# Tuning an antibody Fv against the U-box domain of Arabidopsis U-box protein 29

The target is the U-box domain of U-box domain-containing protein 29 from Arabidopsis thaliana. The site is made mostly of loops, together with one face of a helix.

Target sequence: TVPSFFKCPISLDVMRSPVSLCTGVTYDRASIQRWLDGGNNTCPATMQLLKTKDFVPNLTLQRLINIWSDSIGRR

Starting Fv, heavy and light variable domains: VH: EVQLVQSGAEVKKPGSSVKVSCKASGYTFTGQHMHWVRQAPGQGLEWIGEIGTFLEIAKYNQKFKDRATLTVDKSTSTAYMELSSLRSEDTAVYYCARVDLSHFIPYADVWGQGTLVTVSS VL: DIQMTQSPSSVSASVGDRVTITCKASQSVGNNLAWYQQKPGKSPKLLIYKANNLQSGVPSRFSDSGSGTDFTLTISSLQPEDFATYFCQQNYDLPYTFGGGTKVEIK

The predicted pose of the binder on its target:
């Protein structure tokens, strides 16, 4: 089973490129970008209005996902 | 097929509470939002609140904040709305409605059939 | 709360008529507006979201225009199945308020 920490709150799939919003919640880049580009100004998981739409890569989570994916043969 | 099936009609006395259930099927329940909306007889629609099923965080219309409680049971894919301290003006049809984040449409695309709650002495 | 004012409250029309319904927000909601159709005894049905996006399965005779505070739903050629009550809703700010509704009736 896929650990819940690796799943995007929007897509519910393993994140390919985890990025974090100012709320501290991490999403797959493609999903959160599409959400924001659609004119949505909230963090989907917390429903909190965003002070900024900027997001940053979560490099540690990316590393963990890659290690996990390698351990189960997913590449 | 995506469906929301609500519990049956209820007749309540003033001062009591009601808990309406909304059973979801045909989609992945966890991660989506559930909204609750009511409609008094012959009247318009009134938004009560919403709950996100991923973190189980609820937001409320301030009008209902002290009396409404929104919850979910992920294991049964069921959302609940409880309204306490009922008054006659709470007589209405109560709807649950899904917002599907996976399609990036922040509006209710699937609605339950409605639950009539009648408050009378 | 953002007040949503719909007009008219009712309209009598014949099949084939062009029907327009307006929705005015007490402050700008950008394009964060949806239109719902509700037939007697039934749940609401989403017609249009984000002010100009037609929901899947909704006939093209339904359209809207506007942004900010003033929105208009248009039914270009009224059909028998369109006799219903129509509601707008903003989802810009909590609470996500609805307009009072517009009942479209057979003349």
């Amino acid at each position: 089973t896929v650990p819940s920490f690796f799943k995007c709150p929007i897509s519910l799939d393993v994140m390919r490129s985890p990025v974090s919003l100012c709320t501290g919640v991490t999403y797959d880049r493609a999903s959160i970008q599409r959400w924001l580009d659609g004119g949505n100004n909230t963090c989907p998981a917390t429903m909190q209005l965003l002070k900024t739409k900027d997001f940053v890569p979560n490099l540690t989570l990316q590393r963990l996902i890659n290690i996990w994916s390698d351990s189960i043969g997913r590449r | 097929e995506v469906q929301l099936v609500q519990s049956g009609a209820e007749v309540k006395k003033p001062g009591s509470s009601v808990k309406v259930s909304c059973k979801a099927s045909g989609y992945t329940f966890t991660g989506q939002h559930m909204h609750w909306v009511r409609q008094a007889p012959g009247q318009g629609l009134e938004w009560i609140g919403e709950i996100g099923t991923f973190l189980e965080i609820a937001k409320y219309n301030q009008k209902f904040k002290d009396r409404a409680t929104l919850t979910v049971d992920k294991s049964t894919s069921t959302a609940y709305m409880e309204l306490s301290s009922l008054r006659s003006e709470d007589t209405a049809v109560y709807y649950c409605a899904r917002v599907d984040l996976s399609h990036f449409i922040p509006y209710a695309d699937v609605w339950g059939q409605g639950t009539l709650v009648t408050v009378s002495s | 709360d953002i007040q949503m004012t719909q007009s008219p409250s009712s309209v009598s029309a014949s099949v084939g008529d062009r029907v327009t319904i307006t929705c005015k927000a007490s402050q700008s909601v950008g394009n964060n507006l949806a239109w719902y159709q509700q037939k007697p005894g039934k749940s609401p049905k989403l017609l249009i979201y984000k002010a100009n996006n037609l929901q899947s399965g909704v006939p093209s005779r339904f359209s809207d225009s506007g942004s900010g505070t003033d929105f208009t739903l248009t039914i270009s050629s009224l059909q028998p199945e369109d006799f219903a009550t129509y509601f707008c809703q903003q989802n810009y700010d909590l609470p996500y308020t609805f307009g009072g509704g517009t009942k479209v009736e057979i003349k």

Numbering runs sequentially along each chain and follows no antibody scheme. All structures and binding effects here come from computation, and none has been measured.

In the starting model, heavy CDR-H3 gathers L101, F104 and P106 around target W35, and heavy F104 also reaches target I10, S31 and R34. Heavy H33 and CDR-H2 line the target loop from P44 to M47. Heavy F54 rests on target P9, heavy T28 meets target L12, and light K50 hydrogen-bonds to the backbone of target G38.

## Heavy CDR-H3 and CDR-H1

Round 1 is A to P at heavy position 108. In terms of predicted binding, this is a slight improvement over the starting design. Neither residue keeps a contact with the target, so contacts do not explain the gain, though proline may stiffen the base of CDR-H3. The mutation is carried forward in the running best.

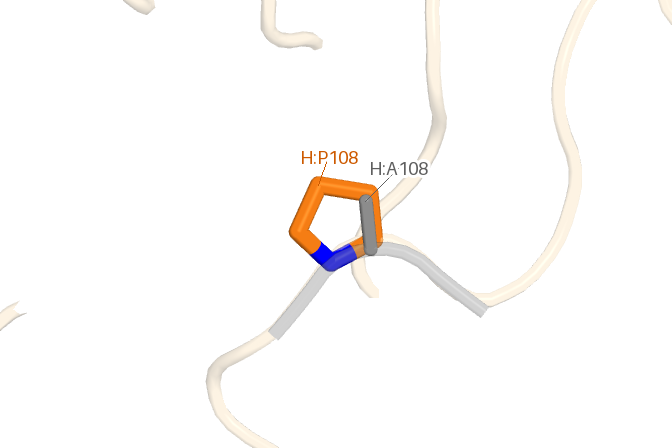
A to P at heavy position 108, with the old side chain gray and the new one orange; target residues, blue in the close-ups, are too distant to appear here. Throughout, dashed lines are the polar contacts of just the one model drawn; the text follows the consensus of the predictions, so the two can differ.

Round 2 is H to Y at heavy position 33, in CDR-H1. The computed affinity about equals that of the running best. Histidine hydrogen-bonds to the backbone of target P44 and lies against target M47. Tyrosine, also a ring with a hydrogen-bond donor, does both and leans on P44 as well. Elsewhere, heavy I57 loses target M47 and heavy P106 loses target W35. Histidine stays.

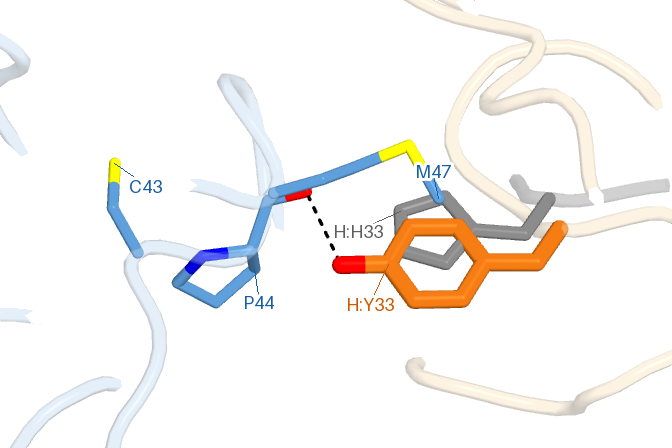
H to Y at heavy position 33, with target C43, P44 and M47.

In the round 3 variant, P to Q at heavy position 106, the binder's modelled hold on the target is far weaker. Proline sits against the indole of target W35, whereas the glutamine variant cannot be placed reliably. A long, flexible side chain may suit this spot poorly, and the mutation is dropped.

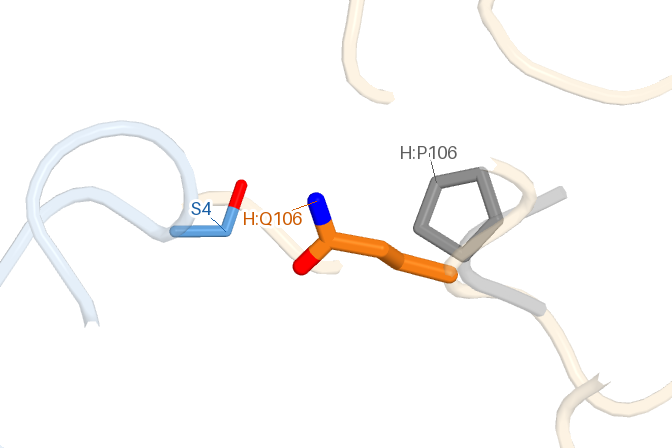
P to Q at heavy position 106, with target S4 and the earlier binder superimposed.

The round 4 variant, P to F at heavy position 106, is predicted to be affinity-lowering. An aromatic ring could in principle replace proline against target W35, but no dependable binding arrangement emerges. With both a polar and a nonpolar replacement losing ground, size looks like the likelier problem. Proline stays.

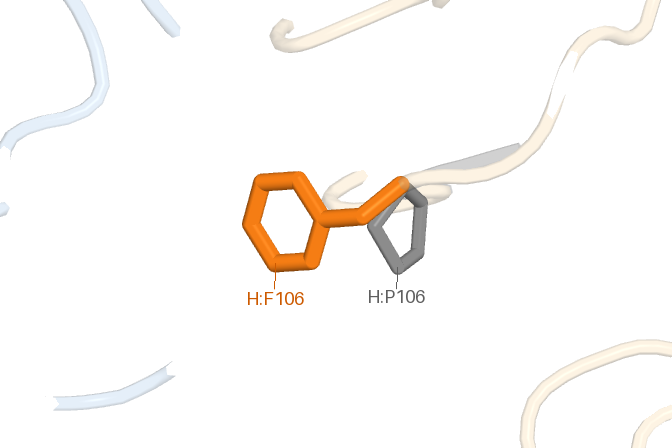
P to F at heavy position 106, with the earlier binder superimposed and no target residue in range.

## CDR-H2, CDR-H1 and the loop around target M47

Round 5 looks at F to S at heavy position 54. Predicted call: little effect on binding. Phenylalanine covers target P9, while serine makes no lasting contact, and heavy I57 lets go of target T46. Possibly in compensation, heavy L101 reaches target P44, heavy P106 reaches target N40, and light K50 hydrogen-bonds to the backbone of target G39. The ring appears dispensable here, but serine is not adopted.

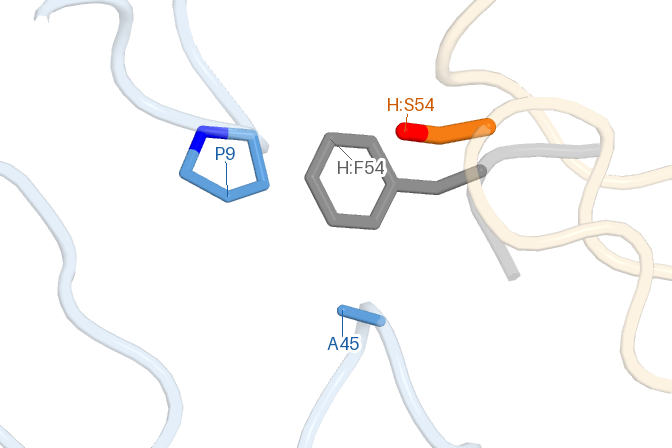
F to S at heavy position 54, with target P9 and A45.

Round 6 is K to W at heavy position 59. For predicted binding, this is a large step backward from the running best. Lysine lies against target M47, as do heavy H33, E50 and I57. With tryptophan, the model finds no convincing complex. A rigid indole may be too bulky for this crowded cluster, and lysine is retained.

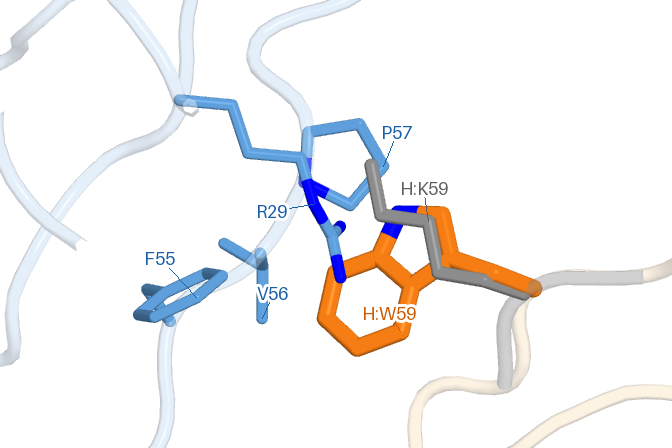
K to W at heavy position 59, with target R29, F55, V56 and P57 and the earlier binder superimposed.

In round 7, the expected affinity conferred by I to V at heavy position 57 roughly matches that of the running best. Isoleucine spans target T46 and M47, and the shorter valine keeps only M47. Heavy P106 shifts from target W35 to N40, and light K50 gains a hydrogen bond to the backbone of target G39. The trimming is tolerated but not kept.

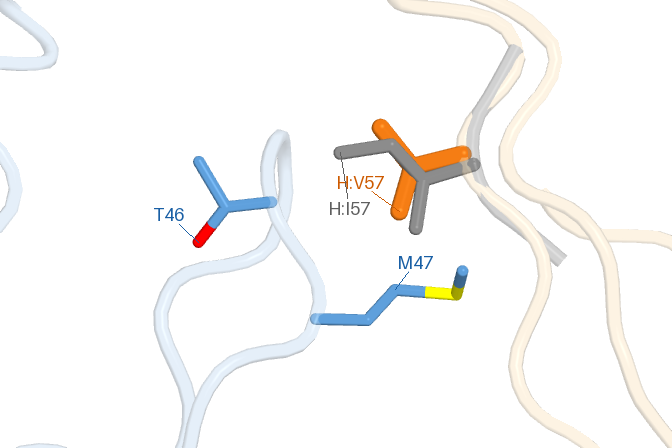
I to V at heavy position 57, with target T46 and M47.

Round 8 combines Q to Y at heavy position 32 with I to T at heavy position 57. In this variant, the predicted hold on the target is weaker. Beforehand, the glutamine only grazes target L12 and the isoleucine covers target T46 and M47; afterward, the binder's placement is uncertain. Either added bulk at 32 or added polarity at 57 could be responsible, and neither mutation is kept.

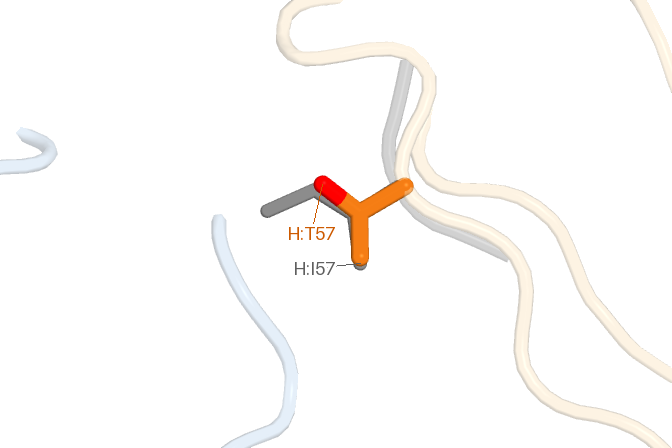
I to T at heavy position 57, with the earlier binder superimposed and no target residue nearby.

The round 9 variant, H to F at heavy position 33, is computed to be strongly affinity-lowering. No trustworthy complex is found. Phenylalanine offers a ring for target M47 but cannot donate a side-chain hydrogen bond to the backbone of target P44. Since tyrosine is tolerated and differs only by its hydroxyl, that bond is probably what this position needs. Histidine remains.

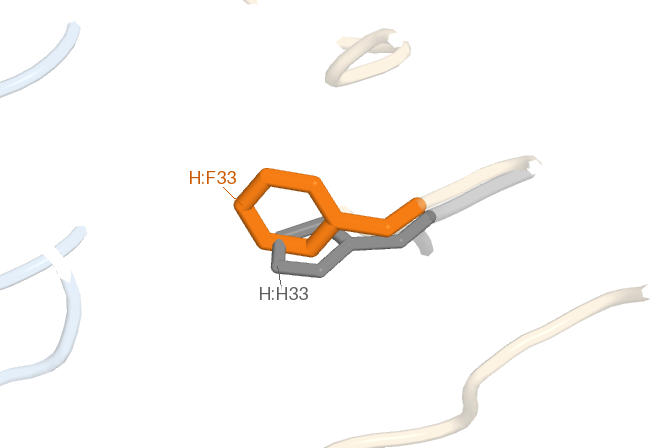
H to F at heavy position 33, with the earlier binder superimposed and no target residue close enough to draw.

## Around target W35 and P9, and light CDR-L3

Round 10 looks at L to W at heavy position 101. Predicted call: greatly reduces binding. Leucine nestles against target W35, and the tryptophan variant has no well-defined binding mode. The space beside the target's indole may fit a medium aliphatic group but not another indole. Leucine stays.

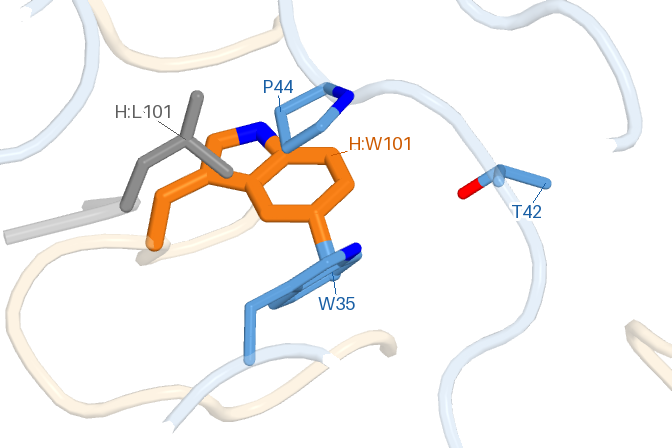
L to W at heavy position 101, with target W35, T42 and P44.

Round 11 is F to Y at heavy position 54. In terms of modelled binding, it is a slight improvement over the running best. Both rings rest on target P9, a common pairing of aromatic and proline, so the contacts do not account for the difference. The hydroxyl may suit a partly exposed position. Heavy Y54 is carried forward.

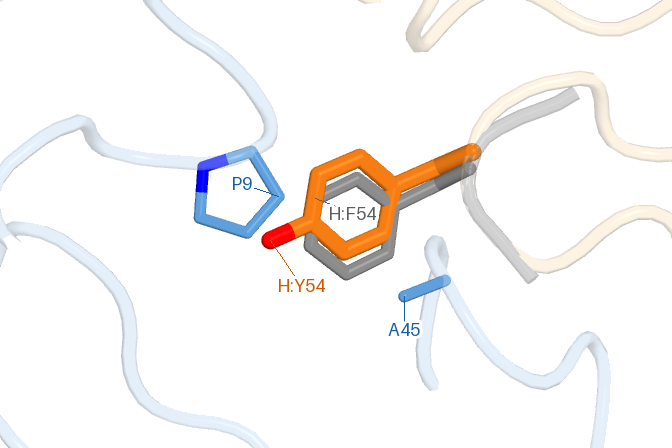
F to Y at heavy position 54, with target P9 and A45.

Round 12 is Y to L at light position 96, in CDR-L3. Its predicted affinity trails that of the running best. Neither residue engages the target steadily, yet heavy L55 loses target T46 and heavy I57 loses target M47. Meanwhile, heavy Y54 gains a hydrogen bond to the backbone of target S4, and light K50 settles against target G38. Light Y96 may support the heavy loops indirectly, and it is retained.

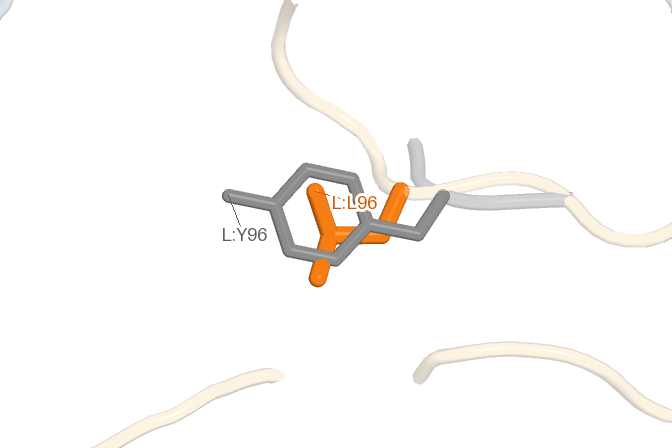
Y to L at light position 96, with no target residue in range.

Round 13 pairs G to V at heavy position 52 with F to W at heavy position 104. The binder's computed hold on the target is far weaker. The glycine just brushes target M47, while the phenylalanine fits among target I10, S31, R34 and W35. The variant cannot be positioned with confidence. Both mutations add bulk, so crowding is plausible, but neither can be singled out. Both are discarded.

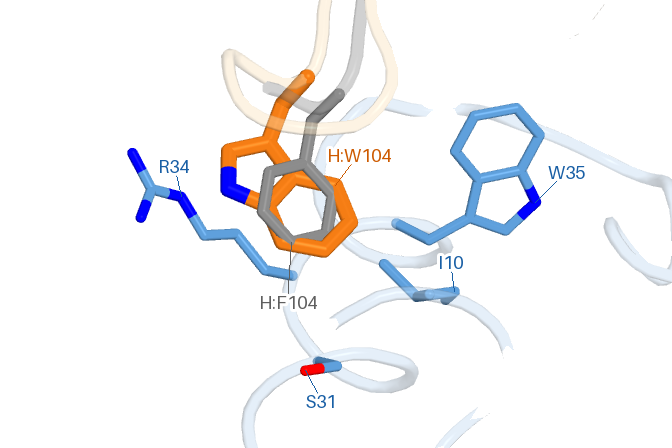
F to W at heavy position 104, with target I10, S31, R34 and W35.

## CDR-H2 and CDR-H3 against the target loops

The round 14 variant, I to F at heavy position 57, is predicted to be affinity-preserving. Phenylalanine keeps isoleucine's contact with target T46 but gives up M47, and light K50 loses its hydrogen bond to target G38. Taken with valine, this suggests room for nonpolar side chains of varied size. Isoleucine stays.

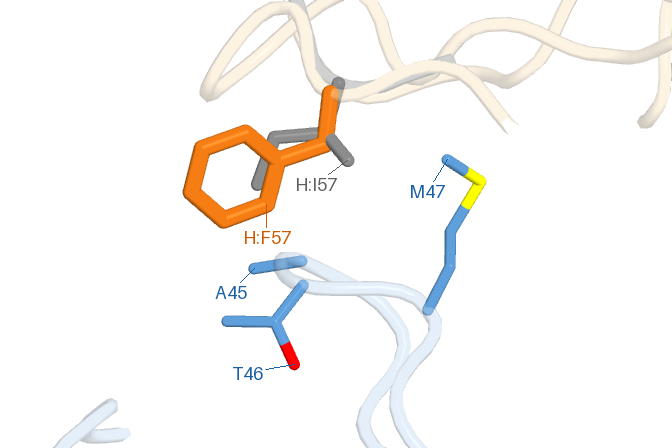
I to F at heavy position 57, with target A45, T46 and M47.

Round 15 looks at P to I at heavy position 106. Predicted call: slightly reduces binding. Proline now touches target W35 and N40, and isoleucine keeps only W35. Heavy K59 gains a hydrogen bond to target Q48 and light K50 meets target G39, but heavy L55 and I57 lose target T46 and M47, respectively. Isoleucine's shorter reach may explain why it costs less than glutamine or phenylalanine. It is not kept.

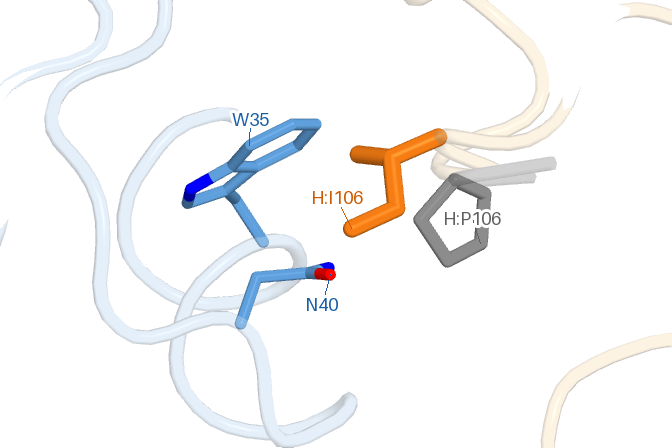
P to I at heavy position 106, with target W35 and N40.

Round 16 combines Y to F at heavy position 54 with P to I at heavy position 106. In predicted binding, the pair is a large step backward. The running best uses these positions to touch target P9, W35 and N40, and the variant yields no reliable structure to compare. Separately, each difference is slight (rounds 11 and 15), so small losses may compound. The running best is unchanged.

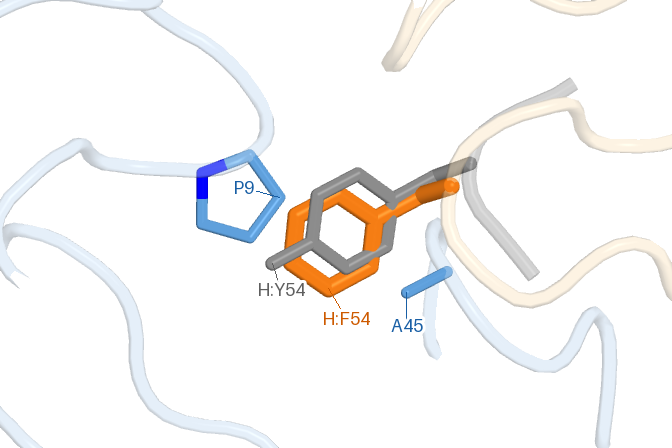
Y to F at heavy position 54, with target P9 and A45.

## Along the heavy-chain loops

In round 17, the modelled affinity conferred by I to Y at heavy position 51 exceeds that of the running best. Both residues only skim target M47, so direct contact does not explain the gain. Heavy L101 picks up target P44, while light K50 loses its hydrogen bond to target G38. Tyrosine may subtly reseat the loops, and it is carried forward.

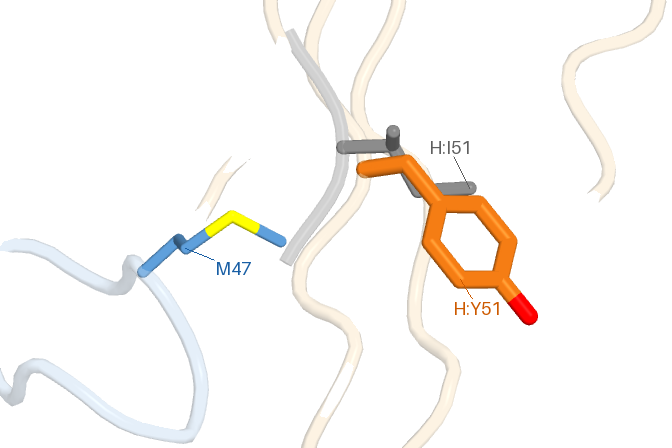
I to Y at heavy position 51, with target M47.

Round 18 pairs F to K at heavy position 29 with I to N at heavy position 105. In this variant, the predicted hold on the target is stronger. Neither position contacts the target consistently, before or after. However, heavy S102 forms a backbone-to-backbone hydrogen bond with target I10, heavy L101 also reaches I10, and heavy Y54 extends to target A45, while heavy T28 leaves target L12. The benefit seems indirect and cannot be assigned to either mutation alone. Both are carried forward.

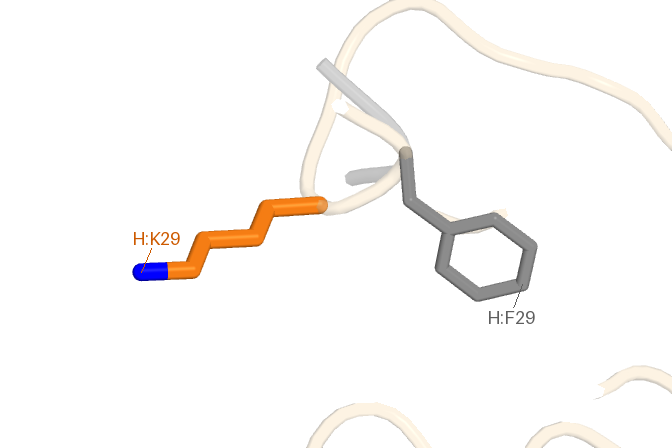
F to K at heavy position 29, with the earlier binder superimposed and no target residue nearby.

The round 19 variant, P to T at heavy position 106, is computed to be roughly affinity-preserving. In this background proline touches target N40. Threonine touches target W35 instead, and the backbone of heavy F104 gains a hydrogen bond to N40. Compactness may therefore matter more than the proline ring itself, although the earlier substitutions sit in different backgrounds. Proline stays.

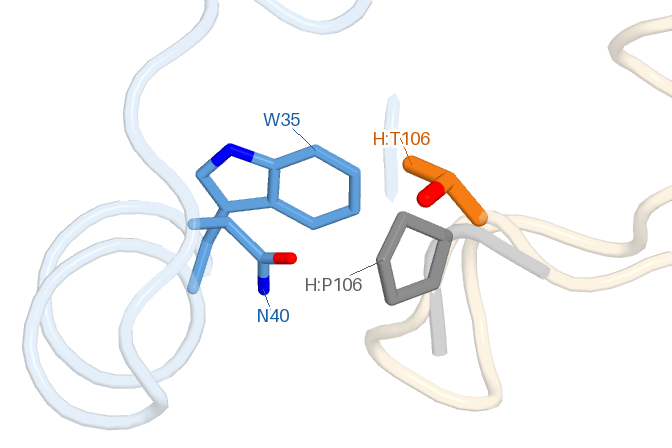
P to T at heavy position 106, with target W35 and N40.

## The whole interface

The overall best is the round 18 design. Its mutations are all heavy: F to K at position 29, I to Y at 51, F to Y at 54, I to N at 105 and A to P at 108. It is predicted to bind far better than the start, with moderate confidence in the modelled interface.

Final Fv: VH: EVQLVQSGAEVKKPGSSVKVSCKASGYTKTGQHMHWVRQAPGQGLEWIGEYGTYLEIAKYNQKFKDRATLTVDKSTSTAYMELSSLRSEDTAVYYCARVDLSHFNPYPDVWGQGTLVTVSS VL: DIQMTQSPSSVSASVGDRVTITCKASQSVGNNLAWYQQKPGKSPKLLIYKANNLQSGVPSRFSDSGSGTDFTLTISSLQPEDFATYFCQQNYDLPYTFGGGTKVEIK

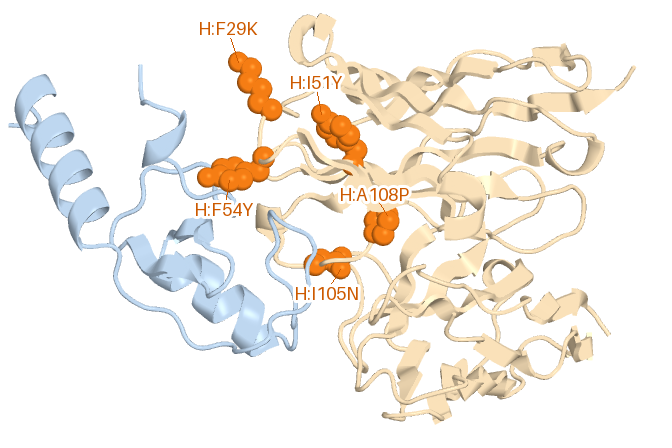
The whole final complex, with the target pale blue, the binder pale orange and the side chains that differ from the start as orange spheres.

The predictions favor a heavy-chain grip on two neighboring patches. Around target I10 and W35, they favor a medium aliphatic side chain at heavy 101, with the phenyl ring of heavy F104 against the helix and the backbone of heavy S102 paired with target I10. Heavy 106 does best with a compact residue such as proline or threonine. Light K50 adds hydrogen bonds to target G39 and N40.

Along target P44 to M47, they favor a ring that can donate a hydrogen bond at heavy 33, with heavy E50 and K59 flanking M47 and heavy L55 covering A45 and T46. Heavy 57 accepts several nonpolar side chains, and tyrosine has a slight edge at heavy 54, over target P9.

The clearest predicted gains come from positions with little or no direct contact: tyrosine at heavy 51, and the polar pair at heavy 29 and 105. The predictions disfavor tryptophan at heavy 59 or 101, long or bulky residues at heavy 106, enlarging heavy 52 and 104 together, removing the donor at heavy 33, and replacing light Y96 with leucine.